The target is a bacterial ribonuclease H.

Target sequence: MLHIRAYIDGAAKGNPGYAGAGILLIDEKDNAELMRLSVPLGKQTNNIAEYSALIIALEKSLELGAERIDIFSDSQLLVRQMTGEYKIKNQAIAKIAMKAYNLLARFEKYGFKYIPREQNKIADHLASLAAAAQ

Starting binder sequence: EELDLEIEFEDDNVTFFYSYSDDGKKLFLLFLVRDEDTGNPTPYPAEIDLSEDDDEDDILKKVKKVVEKFAKKFGKNFEFEVNIVRD

Computed backbone of the complex, before any changes:
Amino acid sequence: MLHIRAYIDGAAKGNPGYAGAGILLIDEKDNAELMRLSVPLGKQTNNIAEYSALIIALEKSLELGAERIDIFSDSQLLVRQMTGEYKIKNQAIAKIAMKAYNLLARFEKYGFKYIPREQNKIADHLASLAAAAQ
Amino acid sequence: EELDLEIEFEDDNVTFFYSYSDDGKKLFLLFLVRDEDTGNPTPYPAEIDLSEDDDEDDILKKVKKVVEKFAKKFGKNFEFEVNIVRD
């Protein structure tokens, strides 16, 4: 059974602006780094970039054969929206969130956790690199 | 033309969102029931077939029917409102 800890972040130069997604996937069993990604997103809002990073992390974790995933994000809005504490009224975000839940249904178990930005430095750096490279 | 729907539940642990299919022929709904212990939602998906002949009232009736079905499944006394938000 593969259990992944996924650290995600989105960055944009402006809102909207050139954006990037940062993803770090860690094997929970031995703390081994499985993958890190820095993905350019084109022009996006900050929230779209955050949710795009979520989608990429879920897709890549499924490709690796993960059965369980824990998502770590420094976006309280994303975490609270995905846990159902906050409503999602923006249609663009709702479409991405619906896709995320369809992907999450393919895992045996999943969770979302907020972490402070200083604990998400690698994902933040990866997102910023992709945003700057455009 | 996509409608802006708003559904309000009295139960703070229940929320809702929706999305149209790319071809506009379906409306996907997702009800989220938050587990107070873990904080993670349990998703309950539904979909509504939309006809080119459906007006706003037809779509509202279809949405209300789905929301009522969801509310009955949980056996709670849910009050809810379904509204169309306009420009």
């Amino acid at each position: 059974m593969l259990h992944i800890r996924a650290y995600i972040d989105g960055a944009a130069k402006g809102n909207p602006g050139y954006a990037g997604a940062g993803i770090l996937l860690i094997d929970e069993k031995d703390n081994a780094e499985l993958m890190r990604l820095s993905v350019p997103l084109g022009k996006q809002t900050n929230n779209i970039a955050e949710y795009s990073a979520l989608i990429i992390a879920l897709e890549k974790s499924l490709e690796l054969g993960a059965e369980r995933i824990d998502i770590f994000s420094d976006s309280q809005l994303l975490v609270r929206q995905m846990t159902g504490e906050y409503k999602i009224k923006n249609q663009a975000i709702a479409k991405i969130a619906m896709k995320a839940y369809n992907l999450l249904a393919r895992f045996e178990k999943y969770g979302f956790k907020y972490i402070p930005r200083e604990q998400n430095k690698i994902a933040d750096h990866l997102a910023s690199l992709a945003a700057a490279a455009q | 033309e996509e409608l802006d729907l708003e559904i309000e539940f009295e139960d703070d642990n229940v929320t809702f969102f929706y999305s149209y299919s790319d071809d506009g022929k379906k409306l996907f709904l997702l009800f989220l029931v938050r587990d107070e212990d873990t904080g993670n939602p349990t998703p309950y998906p539904a979909e509504i077939d939309l006809s080119e002949d459906d007006d706003e009232d037809d779509i509202l009736k279809k949405v209300k029917k789905v929301v009522e079905k969801f509310a009955k499944k949980f056996g709670k006394n849910f009050e809810f409102e379904v509204n169309i938000v306009r420009d």

All structures and changes in binding described here were computed, and none was measured.

## Round 1: positions 1 and 40

The binder received E1->Q and N40->V, and predicted affinity rose. Position 1, in a loop, had no lasting contact with the target before or after. On strand 4, N40 had hydrogen-bonded to the backbone of target Y110, a bond that valine gave up without replacement. Valine suits β-strands, which may have helped, but the contacts do not explain the gain. This variant became the reference, the design on which the next substitutions were made.

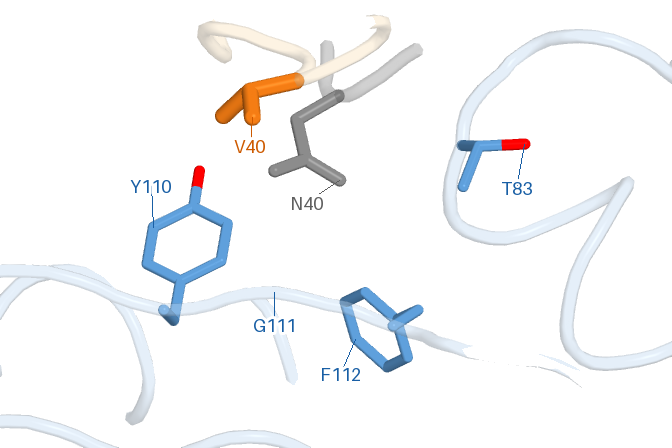
N40->V near target T83, Y110, G111 and F112, with the old side chain gray, the new one orange and target residues blue. The close-ups each come from a single predicted structure, whose polar contacts are dashed; the description keeps to bonds found in a majority of the models.

## Round 2: positions 2, 17, 29 and 32

Combining E2->D, F17->Y, L29->Q and L32->K gave a much poorer predicted binder. No reliable binding arrangement emerged. In the reference, F17 on strand 2 lay against target I88, A94, A97, M98 and Y101, and L32 on strand 3 also met Y101, while E2 and L29 only grazed the target. Adding a hydroxyl and a charge to this hydrophobic patch was plausibly costly, though no single substitution can be blamed. The reference stayed.

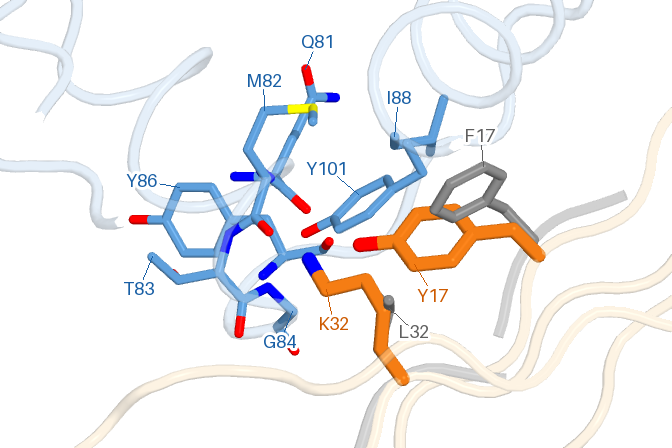
F17->Y and L32->K laid onto the earlier design's pose, near target M82, G84, I88 and Y101.

## Round 3: position 19

With S19->F, the modelled interaction got stronger. Serine and phenylalanine both reached from strand 2 to the target's helical residues A94, K95 and M98, but the ring probably buried more of their nonpolar surface. Nearby contacts shuffled: the binder's Y20 gained a backbone hydrogen bond to target Q91, while its F17 lost touch with Y101 and its F28 with M98. F19 was carried forward.

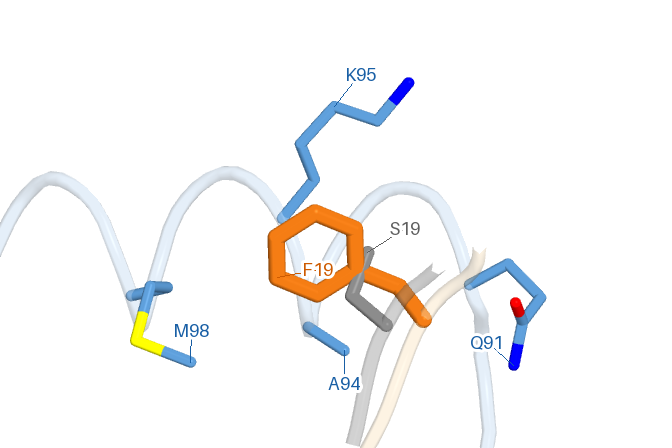
S19->F beside target Q91, A94, K95 and M98.

## Round 4: position 6

E6->D was favored by the calculation. On strand 1, glutamate had formed a salt bridge with target K89, whereas aspartate paired with K87 in the same loop. The charge was unchanged, so the shorter side chain may simply have suited this lysine-bearing loop better. D6 joined the reference.

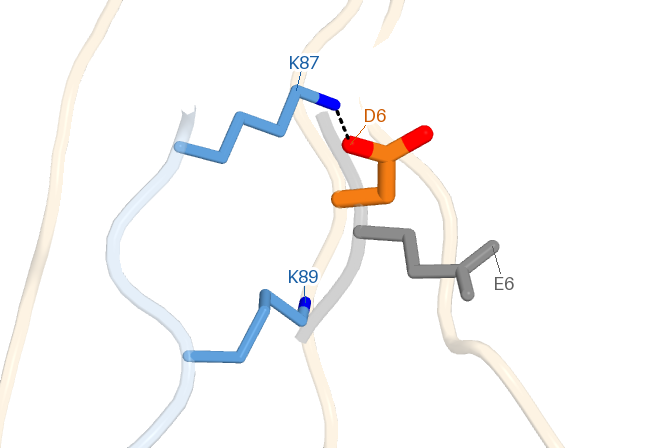
E6->D with target K87 and K89.

## Round 5: position 6

Predicted affinity fell sharply with D6->L. Leucine could not form the salt bridge and only brushed target K87. The binder also lost a salt bridge from D4 and a backbone hydrogen bond from L5, both to target K89. Removing the acid seems to have loosened this strand's hold on the positively charged loop, and D6 was retained.

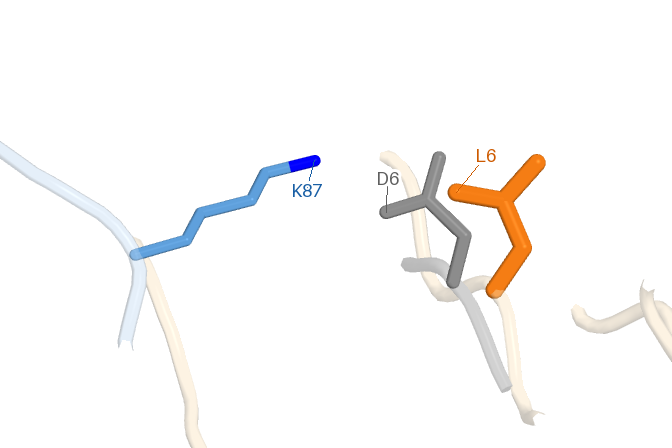
D6->L next to target K87.

## Round 6: positions 6, 17, 19 and 32

The variant with D6->E, F17->M, F19->M and L32->F was expected to be a far weaker binder. It could not be placed on the target with confidence. It undid round 4, traded both rings lying on target A94 and M98 for flexible methionines, and added bulk beside target G84 and Y101. Any of these could have contributed, and none was kept.

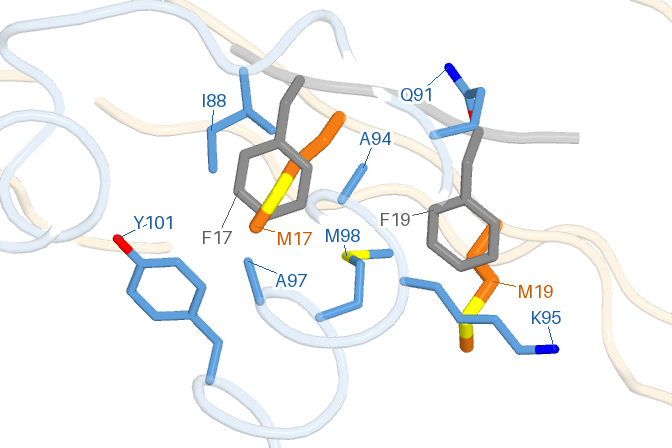
F17->M and F19->M near target I88, A94, K95, M98 and Y101.

## Round 7: position 17

On its own, F17->L weakened the modelled interaction. Leucine still met target I88, A94 and M98, and exchanged A97 for Y101, but the binder's D4 and L5 lost their bonds to target K89. Hydrophobicity alone apparently was not enough here, and the larger, flat ring may have filled the site better. F17 stayed.

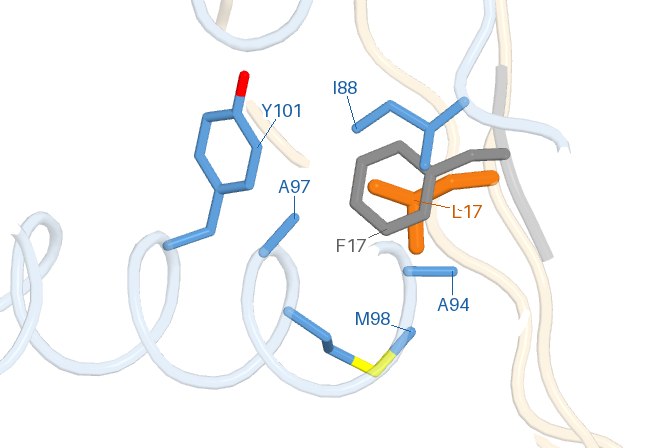
F17->L among target I88, A94, A97, M98 and Y101.

## Round 8: positions 15 and 29

T15->N together with L29->I produced a better predicted binder. On strand 2, threonine had rested against target G84; asparagine kept that contact and added a hydrogen bond to the glycine's backbone. Position 29 remained at the fringe of target M98. The new bond is the likelier explanation, although the substitutions were not tested apart. Both went forward.

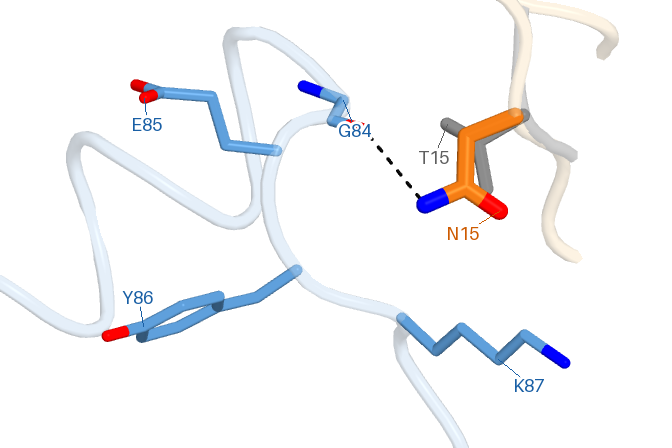
T15->N beside target G84, E85, Y86 and K87.

## Round 9: positions 16, 30, 41 and 80

Next came F16->N, L30->G, P41->A and F80->Y, and predicted affinity rose. Position 16 still only skimmed target K87, and position 80 stayed clear of the target. Glycine at 30 surrendered most of leucine's contact with target M98 and Y101. Alanine at 41 lost proline's nonpolar contacts with target Y101 and Y110, but kept T83 and the backbone hydrogen bond to Y110.

Elsewhere, the binder's I7 gained a backbone hydrogen bond to target K87, F17 regained Y101 and V40 reached Y110, while the bonds to K89 disappeared. Smaller side chains may have let the sheet settle differently, but the credit cannot be divided. All four entered the reference.

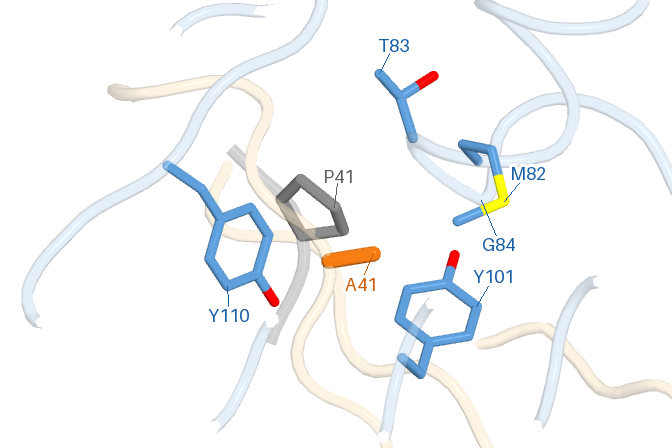
P41->A near target M82, T83, Y101 and Y110.

## Round 10: positions 18, 32, 34 and 41

The calculation strongly disfavored Y18->E, L32->Q, R34->K and A41->L. The binder shifted on the target. Q32 found hydrogen bonds to target M82 and Y110, and L41 lay against Y110, but position 32 left Y101 and position 18 lost its backbone bond to Q91. On strand 3, R34 had hydrogen-bonded to target T83 and formed a salt bridge with E85; lysine held neither. The new contacts evidently did not make up for the losses, and the variant was dropped.

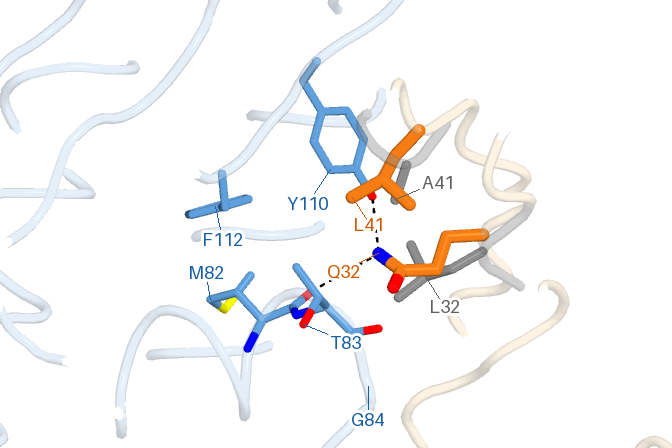
A41->L and L32->Q near target M82, T83 and Y110, with the old binder laid onto the new pose.

## Round 11: positions 16 and 34

With N16->E and R34->Q, the modelled interaction got much weaker. E16 gained a salt bridge to target K87. Q34 still bonded to the backbone of target T83, but lost arginine's other bond to that residue and its pairing with E85. This suggests that R34 mattered more than the added bridge, though E16 may have had its own cost. The reference was unchanged.

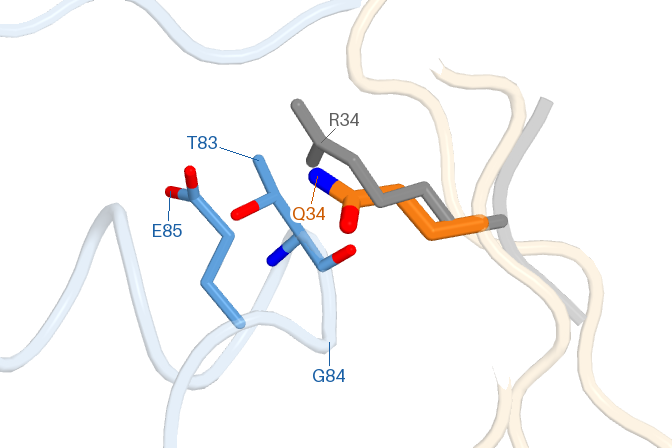
R34->Q beside target T83, G84 and E85.

## Round 12: position 40

V40->R lowered predicted affinity. Arginine replaced valine's nonpolar contact with target Y110 by a hydrogen bond to that residue's backbone. As in round 1, the design with valine beat the one with this bond, perhaps because an exposed hydrogen bond gains little over bonding to water. V40 remained.

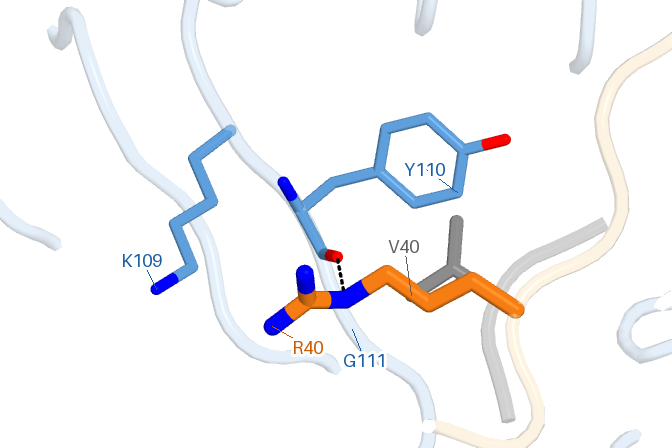
V40->R near target K109, Y110 and G111.

## Round 13: position 17

F17->H made a far poorer predicted binder. Histidine stayed against target A94 and Y101 but lost I88 and M98, and the binder's Y18 lost its backbone bond to target Q91. A smaller, polar ring probably matched this hydrophobic site poorly. Phenylalanine was kept.

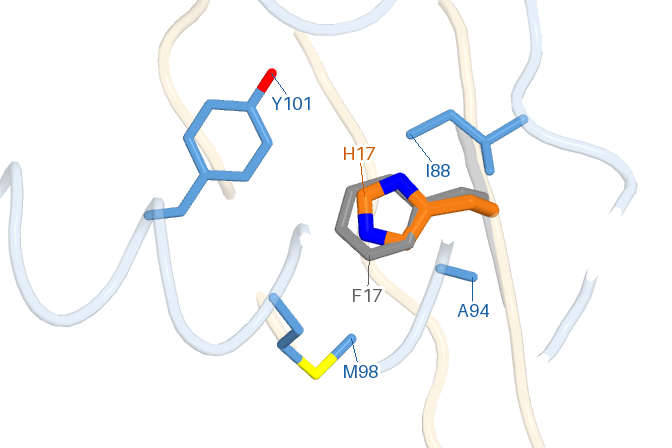
F17->H among target I88, A94, M98 and Y101.

## Round 14: positions 61 and 87

K61->R and D87->N left predicted affinity about the same. These binder positions, in the first helix and the terminal loop, had no persistent contact with the target in either form. Neither substitution was adopted.

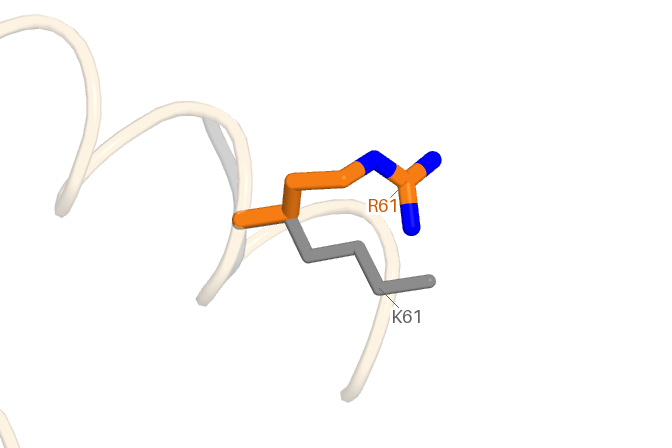
K61->R, with no target residue close enough to be drawn.

## Round 15: position 65

The calculation was essentially indifferent to K65->R. The substitution preserved the charge at a position in the binder's helix where neither side chain engaged the target. The reference stood.

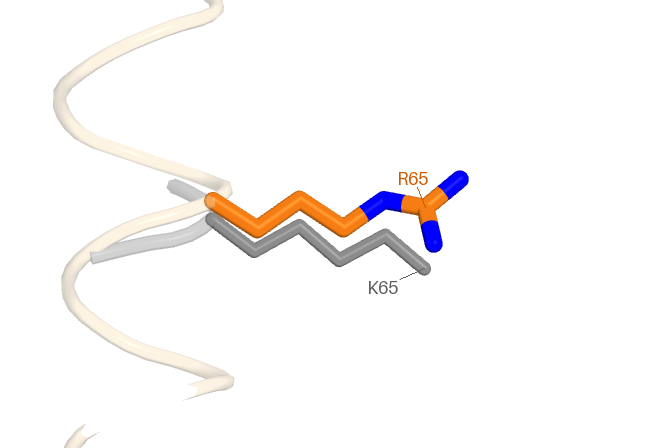
K65->R, with no target residue near enough to show.

## Round 16: positions 17 and 34

Pairing F17->Y with R34->H caused a steep fall in predicted affinity. Tyrosine met the same target residues as phenylalanine, but the binder's Y18 and Y20 lost their backbone bonds to target Q91. H34 touched target G84 and E85 and still bonded to the backbone of T83, yet formed no salt bridge. Either the added hydroxyl or the missing arginine could have been responsible, and both substitutions were discarded.

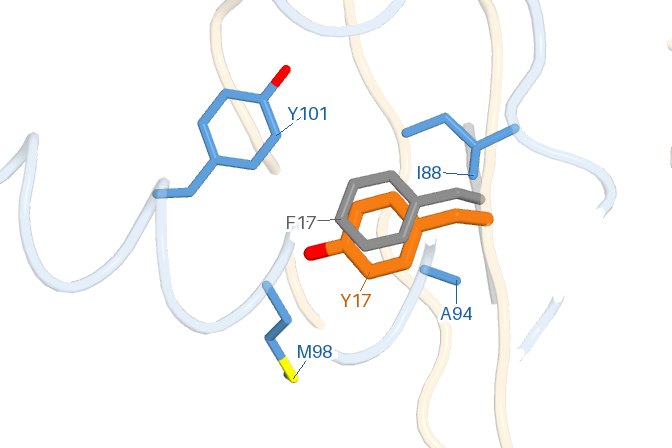
F17->Y among target I88, A94, M98 and Y101.

## Round 17: positions 17 and 32

A design carrying F17->Y and L32->K was expected to bind much more weakly. As in round 2, the model found no dependable placement, this time without the substitutions at 2 and 29. Both original side chains had lain against target Y101, which supports the idea that this patch needs nonpolar partners. The reference was retained.

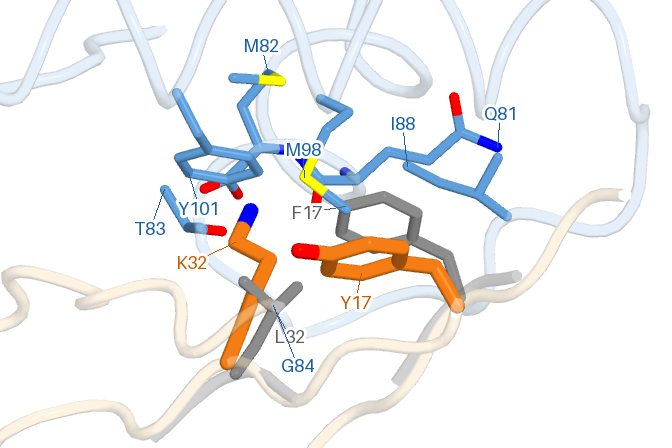
F17->Y and L32->K laid onto the earlier design's pose, near target M82, I88, M98 and Y101.

## The final design

The best design was the one from round 9, a far better predicted binder than the start, with a confidently modelled interface. It carried E1->Q, E6->D, T15->N, F16->N, S19->F, L29->I, L30->G, N40->V, P41->A and F80->Y.

Final binder sequence: QELDLDIEFEDDNVNNFYFYSDDGKKLFIGFLVRDEDTGVATPYPAEIDLSEDDDEDDILKKVKKVVEKFAKKFGKNFEYEVNIVRD

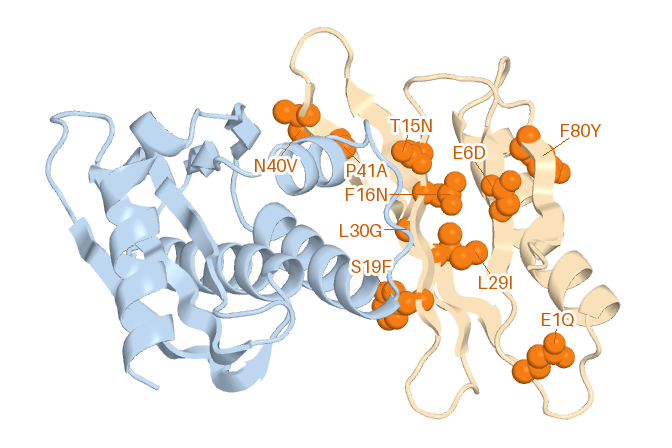
The final complex, with the target pale blue, the binder pale orange and side chains that differ from the start as orange spheres.

## What this target wants

The predictions favored a β-sheet presenting nonpolar side chains to target I88, A94, M98 and Y101. Phenylalanine did best at binder positions 17 and 19, with leucine alongside at 32. Leucine and especially histidine at 17 were disfavored, as was every combination that put tyrosine there or a polar residue at 32.

Around that patch, the modelled interface paired opposite charges: the binder's D6 and E8 with target K87, D22 with K95, and R34 with E85. Aspartate was preferred at 6 over glutamate and, by a wide margin, leucine. Every variant lacking R34, which also bonded to target T83, was a much poorer predicted binder, though each carried other substitutions.

At the edges, the favored designs had N15 bonding to target G84, V40 against Y110, and binder backbone bonds to K87, Q91 and Y110. The calculations argued against giving up the central rings or these charge pairs for a new polar contact, and showed no benefit from conservative substitutions in the binder's helix.